User: The target is a UPF0033 domain-containing protein from Chloroflexota, possibly just one domain of it, and the binder is an 85-residue minibinder.

Target sequence: MNTPIFPDATLDLGEKGCGQLVMEIMFAMREMTAGQTLLVTAYDPAAAGDIAAWCRMTGNTLMQTISNAPAKQFLLQKGQ

Starting binder: SLVRRWFKEFKKEFVPGYKILIKEVKEKGVSKKEGMDYLYSLVRRGLRYDLKKYLGEGSVIDEKDIEEMAEEVMKILKKYWDRLQ

Predicted starting complex, target first:
């Protein structure tokens, strides 16, 4: 059973890897306004930790993590 | 001319993004120590990943090369952090 998600933007990072994911997320979010949401799809196992740390440091919110093997999805909300 | 030529191009491609990340985290009041530790983890893993792609499947990566290159990048980023208003 799928819960529908209606993000303001989406970003599929594909097989982009280790150490580079966060920059792509950062670039996408710089074009967004506070409160808007971004659904990120990533395959790198380190993505969850990198994204969570980035959100904490920058005041963005990691709202939800969805595992759809082999990918993971991260619903992020731009903060102020 | 081998790994070092690749590294010169790596820096051109990725250092600008790392600097933008520094601006974001410093603007939010993140300490230099926390910011640099996070950046180091990203830089080190990014170097290893991109070098492995360059050298090809099955290649053996010398971790001392990764450490040396990561320290070179971190010197640039630490200077940028310090000069950023």
């Amino acid at each position: 059973m799928n819960t529908p998600i209606f993000p303001d933007a989406t970003l599929d990072l594909g097989e982009k890897g280790c150490g580079q994911l966060v920059m792509e997320i950062m670039f996408a979010m710089r074009e967004m306004t506070a409160g808007q949401t971004l659904l990120v799809t990533a395959y790198d196992p380190a993505a969850a930790g990198d994204i969570a740390a980035w959100c904490r440091m920058t005041g963005n919110t990691l709202m939800q993590t969805i595992s759809n093997a082999p990918a993971k999805q991260f619903l992020l909300q731009k903060g102020q | 001319s081998l790994v070092r030529r690749w590294f010169k191009e790596f820096k051109k491609e990725f250092v600008p993004g790392y600097k933008i990340l520094i601006k974001e985290v410093k603007e939010k009041g993140v300490s230099k120590k926390e910011g640099m530790d996070y950046l180091y983890s990203l830089v080190r893993r990014g170097l290893r990943y991109d070098l492995k792609k360059y050298l090809g499947e099955g290649s053996v990566i010398d971790e001392k090369d990764i450490e040396e290159m990561a320290e070179e990048v971190m010197k640039i980023l630490k200077k940028y952090w310090d000069r950023l208003q």

Where do they meet?

Model: The site is mostly helical. It includes the target's nonpolar Met23, Met26, Trp54 and Met57, its charged Arg30 and Asp50, and a loop from Glu15 to Cys18. The binder faces it mainly with helices 1 and 2. All structures here are computed, and each effect comes from comparing predicted interfaces, not from measurement. Every mutant is judged against the incumbent, the best design so far.

User: Binder Ile20, in helix 1, rests against target Met26 and Arg30. What would you anticipate for binding with I20E?

Model: A predicted decline. The glutamate forms a salt bridge and a backbone hydrogen bond with target Arg30 and touches Phe27, but leaves Met26. The charge pairing probably fails to repay the lost nonpolar contact.

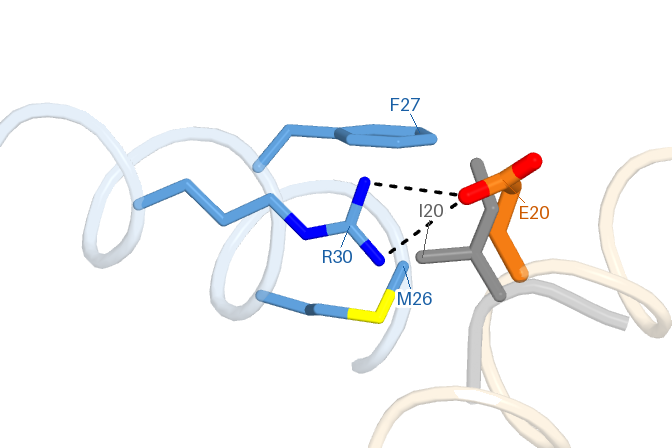
I20E beside target Met26, Phe27 and Arg30, with the old side chain gray, the new one orange and target residues blue. These views use one predicted model apiece and draw its polar contacts as dashes; the text follows the consensus of the predictions, so the two can differ.

User: Binder Tyr38, in helix 2, lies against target Ala53, Trp54 and Met57 and hydrogen-bonds to the Asp50 backbone. Does Y38F disrupt association?

Model: No, modelled association is about the same, so the incumbent stays. Phenylalanine loses the hydrogen bond, keeps the other contacts and adds target Val22. The ring seems to matter more than its hydroxyl.

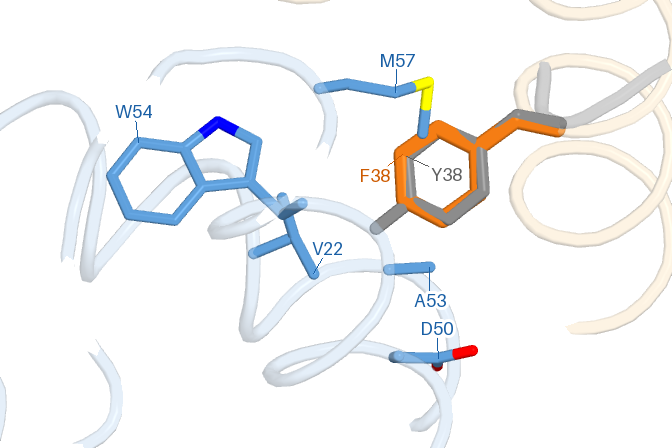
Y38F among target Val22, Asp50, Ala53, Trp54 and Met57.

User: Binder Arg45, in helix 2, touches target Cys18 and forms a salt bridge with Asp50. After R45M, is binding more or less avid?

Model: Far less avid, the prediction suggests. No reliable bound arrangement emerges, so there are no new contacts to read. Methionine is long but uncharged, which points to the missing salt bridge.

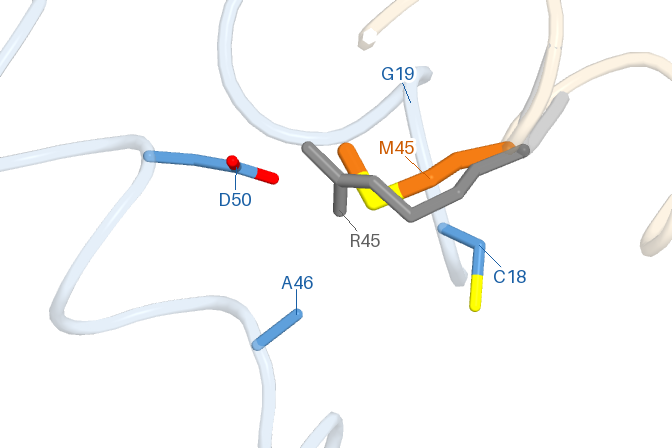
R45M overlaid on the incumbent's pose, near target Cys18, Ala46 and Asp50.

User: R45F puts a ring in place of that same partner of target Cys18 and Asp50. Pick the word for its binding: stronger or weaker?

Model: Weaker, by a large predicted margin. This mutant cannot be placed on the target with confidence. Aromatic bulk is presumably no substitute for a positive charge facing an aspartate.

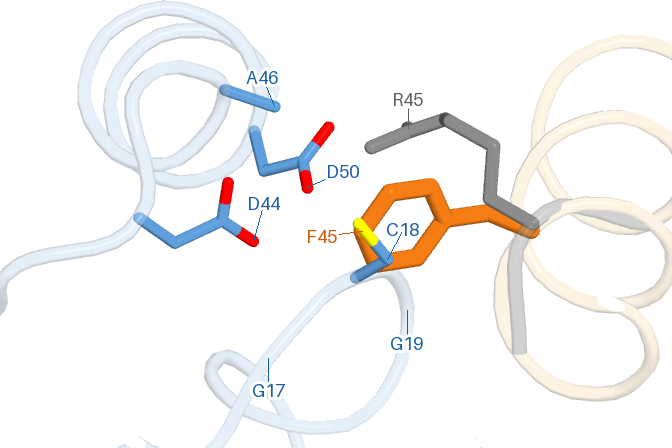
R45F overlaid on the incumbent's pose, near target Cys18, Asp44 and Asp50.

User: Binder Val25, in helix 1, sits against target Met57. Following V25A, how does the binder compare with the incumbent?

Model: It is expected to bind far worse, and its placement becomes uncertain. Alanine lacks valine's branching methyl groups and may leave a gap beside target Met57.

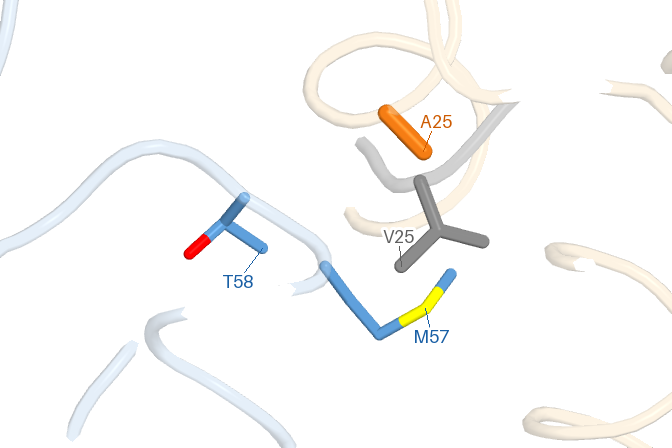
V25A next to target Met57 and Thr58.

User: Binder Lys28, in helix 1, touches target Thr58 and hydrogen-bonds to the Gln80 backbone. True or false: K28R would cost some binding.

Model: False; it gains predicted binding, and this mutant becomes the incumbent. Arginine gives up the bond to target Gln80 but lies along both Thr58 and Gly59. Elsewhere, binder Tyr49 gains a hydrogen bond to the target's Gly17 backbone. Arginine's broad, flat tip may fit the end of the target helix better.

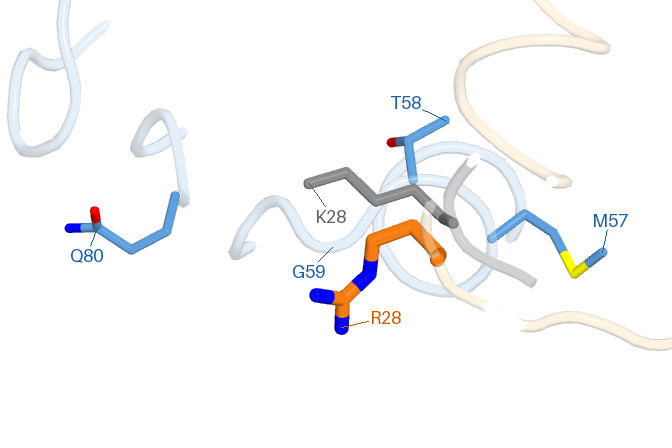
K28R with target Thr58, Gly59 and Gln80.

User: Binder Tyr49, in helix 2, now hydrogen-bonds to the backbone of target Glu15 and Gly17 and leans on Gly17 and Cys18. What would you anticipate from Y49R?

Model: An improvement in computed binding, so Y49R joins K28R in the incumbent. Arginine keeps the bond to target Glu15 and trades the other contacts for a salt bridge with Asp44. Nearby packing shifts too: binder Tyr18 meets target Gly19 as binder Leu42 leaves it. Pairing with the acidic loop residue is the likely benefit.

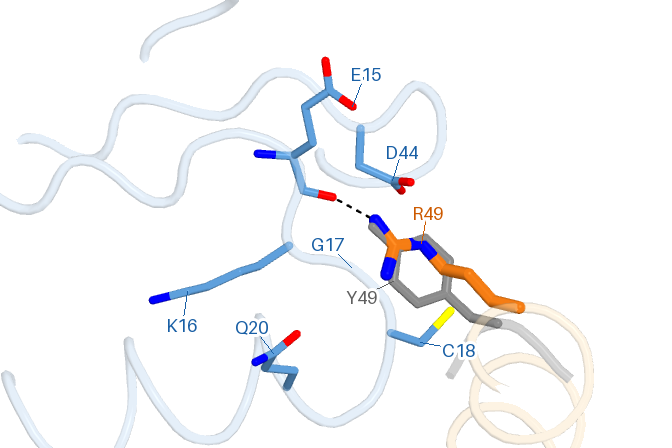
Y49R with target Glu15, Gly17, Cys18 and Asp44.

User: In this incumbent, binder Phe14 in helix 1 contacts target Gln20 and Met23. Does F14W disrupt association?

Model: No, predicted association is essentially unaffected, and the change is not kept. Tryptophan touches the same target residues, while binder Ile20 slips off target Arg30. The larger ring apparently finds nothing extra to hold.

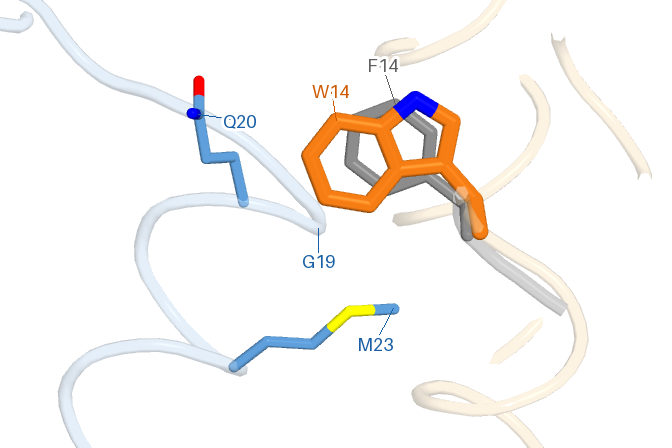
F14W beside target Gly19, Gln20 and Met23.

User: Binder Ile20 now nestles against target Met26, Phe27 and Arg30. After I20M, does the binder hold on more or less avidly?

Model: Apparently neither; modelled binding looks unchanged, and isoleucine stays. Methionine reaches the same residues, suggesting that this patch accepts nonpolar side chains of different shapes.

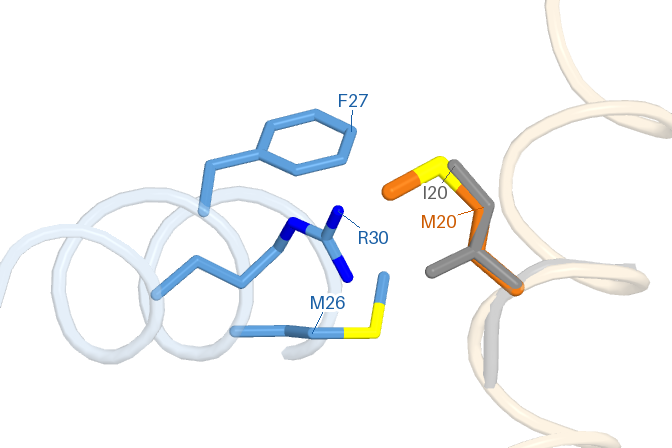
I20M against target Met26, Phe27 and Arg30.

User: Binder Arg45 still touches target Cys18 and pairs with Asp50. Is binding stronger or weaker with R45H?

Model: Much weaker, as predicted. Histidine only grazes target Cys18 and makes no salt bridge. A new hydrogen bond from binder Arg28 to the target's Gln80 backbone does not compensate. Being shorter and mostly neutral, histidine probably cannot serve target Asp50 as arginine does.

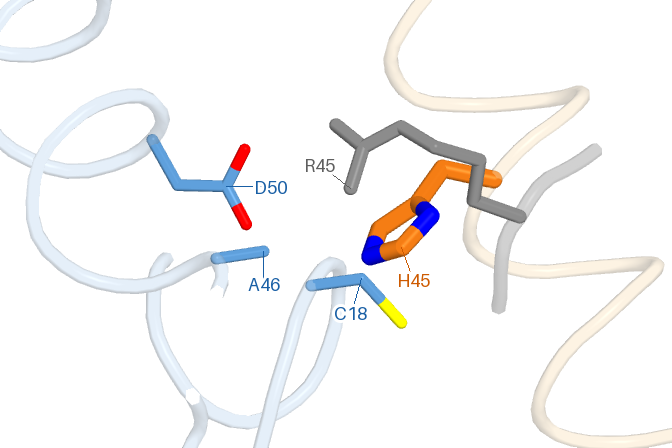
R45H near target Cys18, Ala46 and Asp50.

User: F14L removes the binder ring that meets target Gln20 and Met23. How does that mutant compare with the incumbent?

Model: It is predicted to bind comparably, so phenylalanine remains. Leucine holds on to target Met23 and lets go of Gln20. Taken with the tryptophan result, this suggests that a sizeable hydrophobic group is enough here.

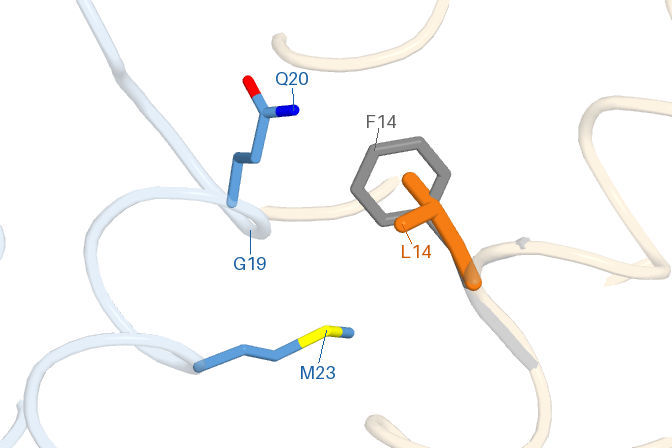
F14L beside target Gly19, Gln20 and Met23.

User: True or false: V25M, at the binder valine touching target Met57, would cost some binding.

Model: True, some computed binding is lost. Methionine still meets target Met57, but binder Leu21 loses contact with target Val22. Since alanine also fares badly, the space seems sized for valine, and a longer chain may disturb neighboring packing.

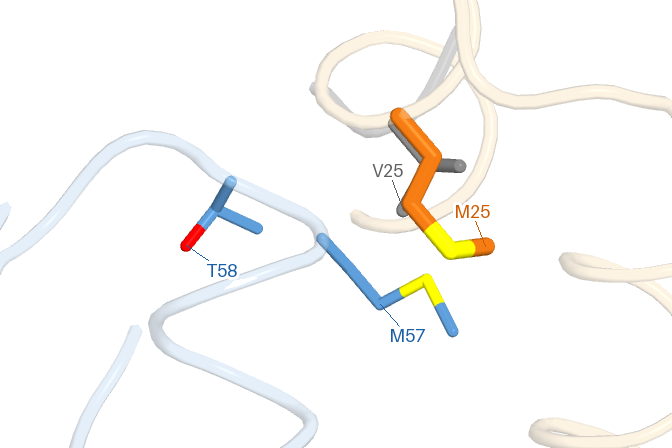
V25M next to target Met57 and Thr58.

User: Binder Leu42, in helix 2, is tucked against target Cys18 and Val22. What outcome would you anticipate for L42S?

Model: A steep decline in predicted binding, with no trustworthy model of the complex. Small, polar serine probably leaves this nonpolar spot unfilled.

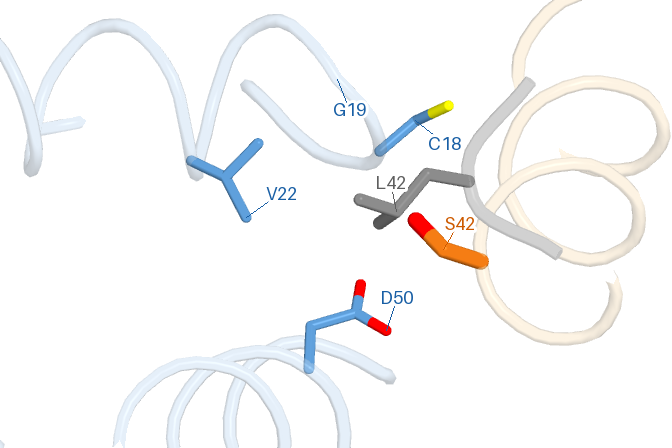
L42S among target Cys18, Gly19, Val22 and Asp50.

User: Does R45N, replacing the binder arginine that engages target Cys18 and Asp50, disrupt association?

Model: Yes, modelled association is severely disrupted. Asparagine hardly reaches target Cys18, the salt bridge disappears, and binder helix 1 loses some packing. Like methionine, phenylalanine and histidine, it lacks arginine's combination of reach and positive charge, the likely common cause.

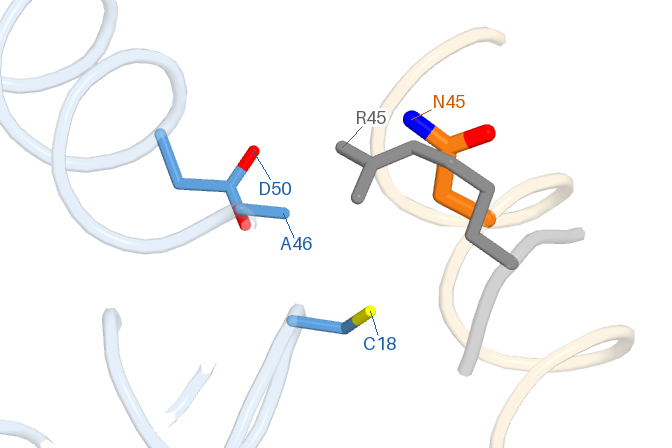
R45N near target Cys18, Ala46 and Asp50.

User: I20Q puts an amide where the binder's isoleucine meets target Met26, Phe27 and Arg30. Is binding more or less avid?

Model: Less avid, going by the prediction. Glutamine keeps target Met26 and Arg30 but loses Phe27, and the salt bridge between binder Glu24 and target Arg30 also goes. With glutamate worse and methionine tolerated, the position appears to prefer a nonpolar side chain.

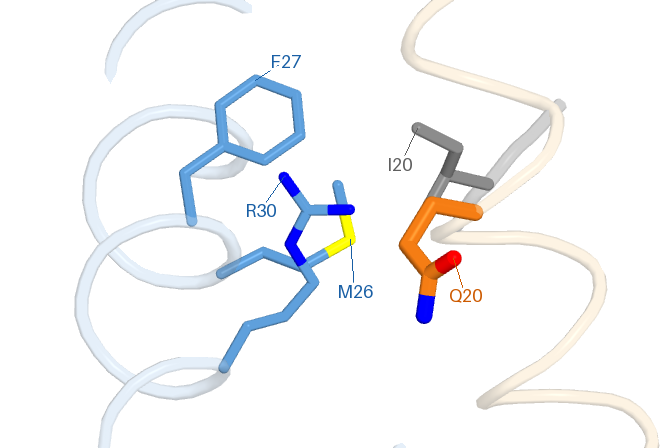
I20Q against target Met26, Phe27 and Arg30.

User: Binder Tyr18, in helix 1, covers target Gly19 and Met23. Which word fits binding with Y18F: stronger or weaker?

Model: Neither; it is computed to be about equal, and tyrosine is retained. Phenylalanine makes the same contacts, so the hydroxyl seems to contribute little.

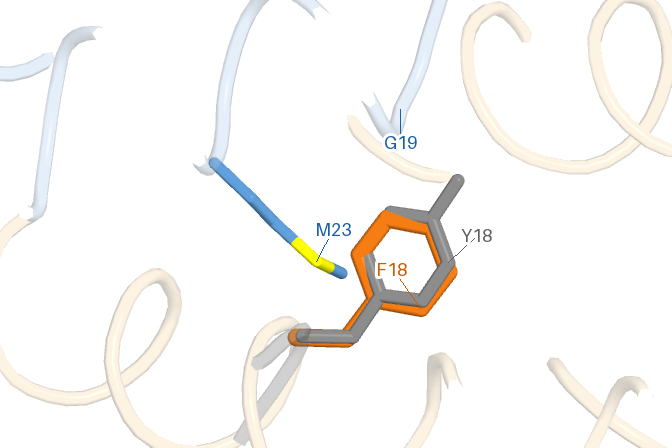
Y18F alongside target Gly19 and Met23.

User: Binder Arg28 lies along target Thr58 and Gly59. Following R28M, how does the binder compare with the incumbent?

Model: It is predicted to bind far worse, with no dependable position on the target. Both lysine and arginine support a bound arrangement, so a charged or hydrogen-bonding tip may matter. Neither shows a salt bridge here, though, and the contacts do not explain the size of the drop.

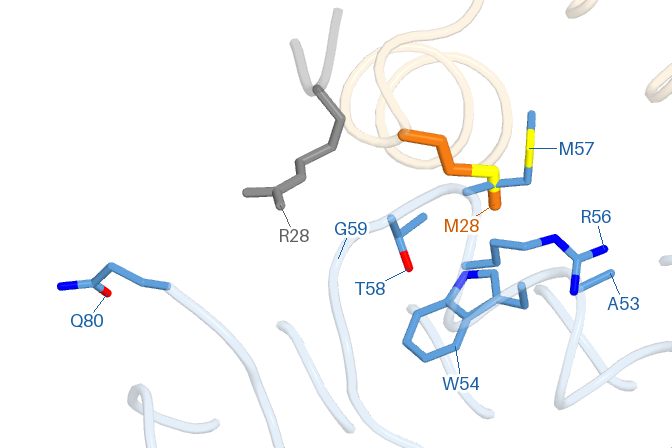
R28M overlaid on the incumbent's pose, near target Met57, Thr58, Gly59 and Gln80.

User: Binder Leu21, in helix 1, presses against target Val22 and Met26. True or false: L21I would cost some binding.

Model: True, predicted binding falls. Isoleucine keeps those contacts and adds target Met23, and new hydrogen bonds appear elsewhere. However, binder Phe14, Ile20 and Arg28 lose their packing against target Gln20, Arg30 and Gly59, respectively. Branching closer to the backbone may shift how helix 1 sits, though these mixed contacts do not settle it.

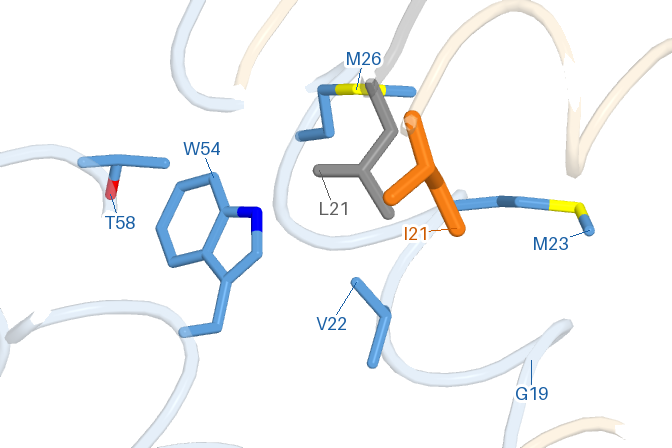
L21I among target Val22, Met23 and Met26.

User: Which design ranks best overall?

Model: The K28R/Y49R mutant. Its predicted binding is far better than the starting binder's, and its interface is modelled with confidence.

Its sequence: SLVRRWFKEFKKEFVPGYKILIKEVKERGVSKKEGMDYLYSLVRRGLRRDLKKYLGEGSVIDEKDIEEMAEEVMKILKKYWDRLQ

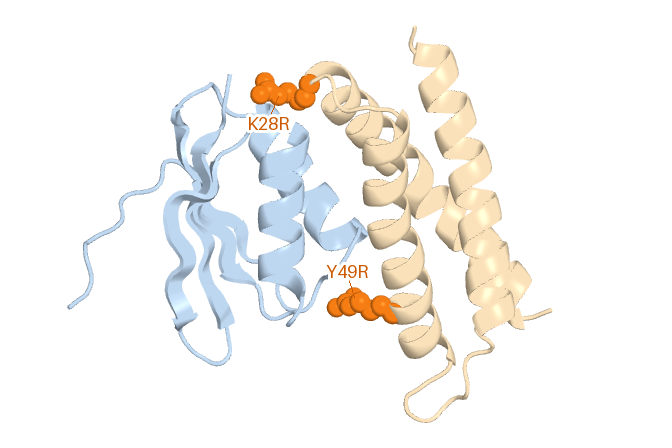
The whole complex, with the target pale blue, the binder pale orange and the K28R/Y49R side chains as orange spheres.

User: What does this target want from a binder?

Model: The predictions favor a closely fitted nonpolar center with arginines around it. Binder Arg45 pairs with target Asp50, and every replacement tried is far worse. Binder Arg49 reaches target Asp44 and the Glu15 backbone. Against target Thr58 and Gly59, binder position 28 does best with arginine, less well with lysine and poorly with methionine.

In the center, they favor binder Leu21 against target Val22 and Met26, binder Val25 against target Met57, and binder Leu42 against target Cys18 and Val22. Other binder positions allow more freedom: isoleucine or methionine at 20, tyrosine or phenylalanine at 18 and 38, and phenylalanine, tryptophan or leucine at 14.

They argue against removing the binder's positive charge at 28 or 45, putting polar side chains at 20 or 42, shrinking or lengthening Val25, and moving the branch point of Leu21.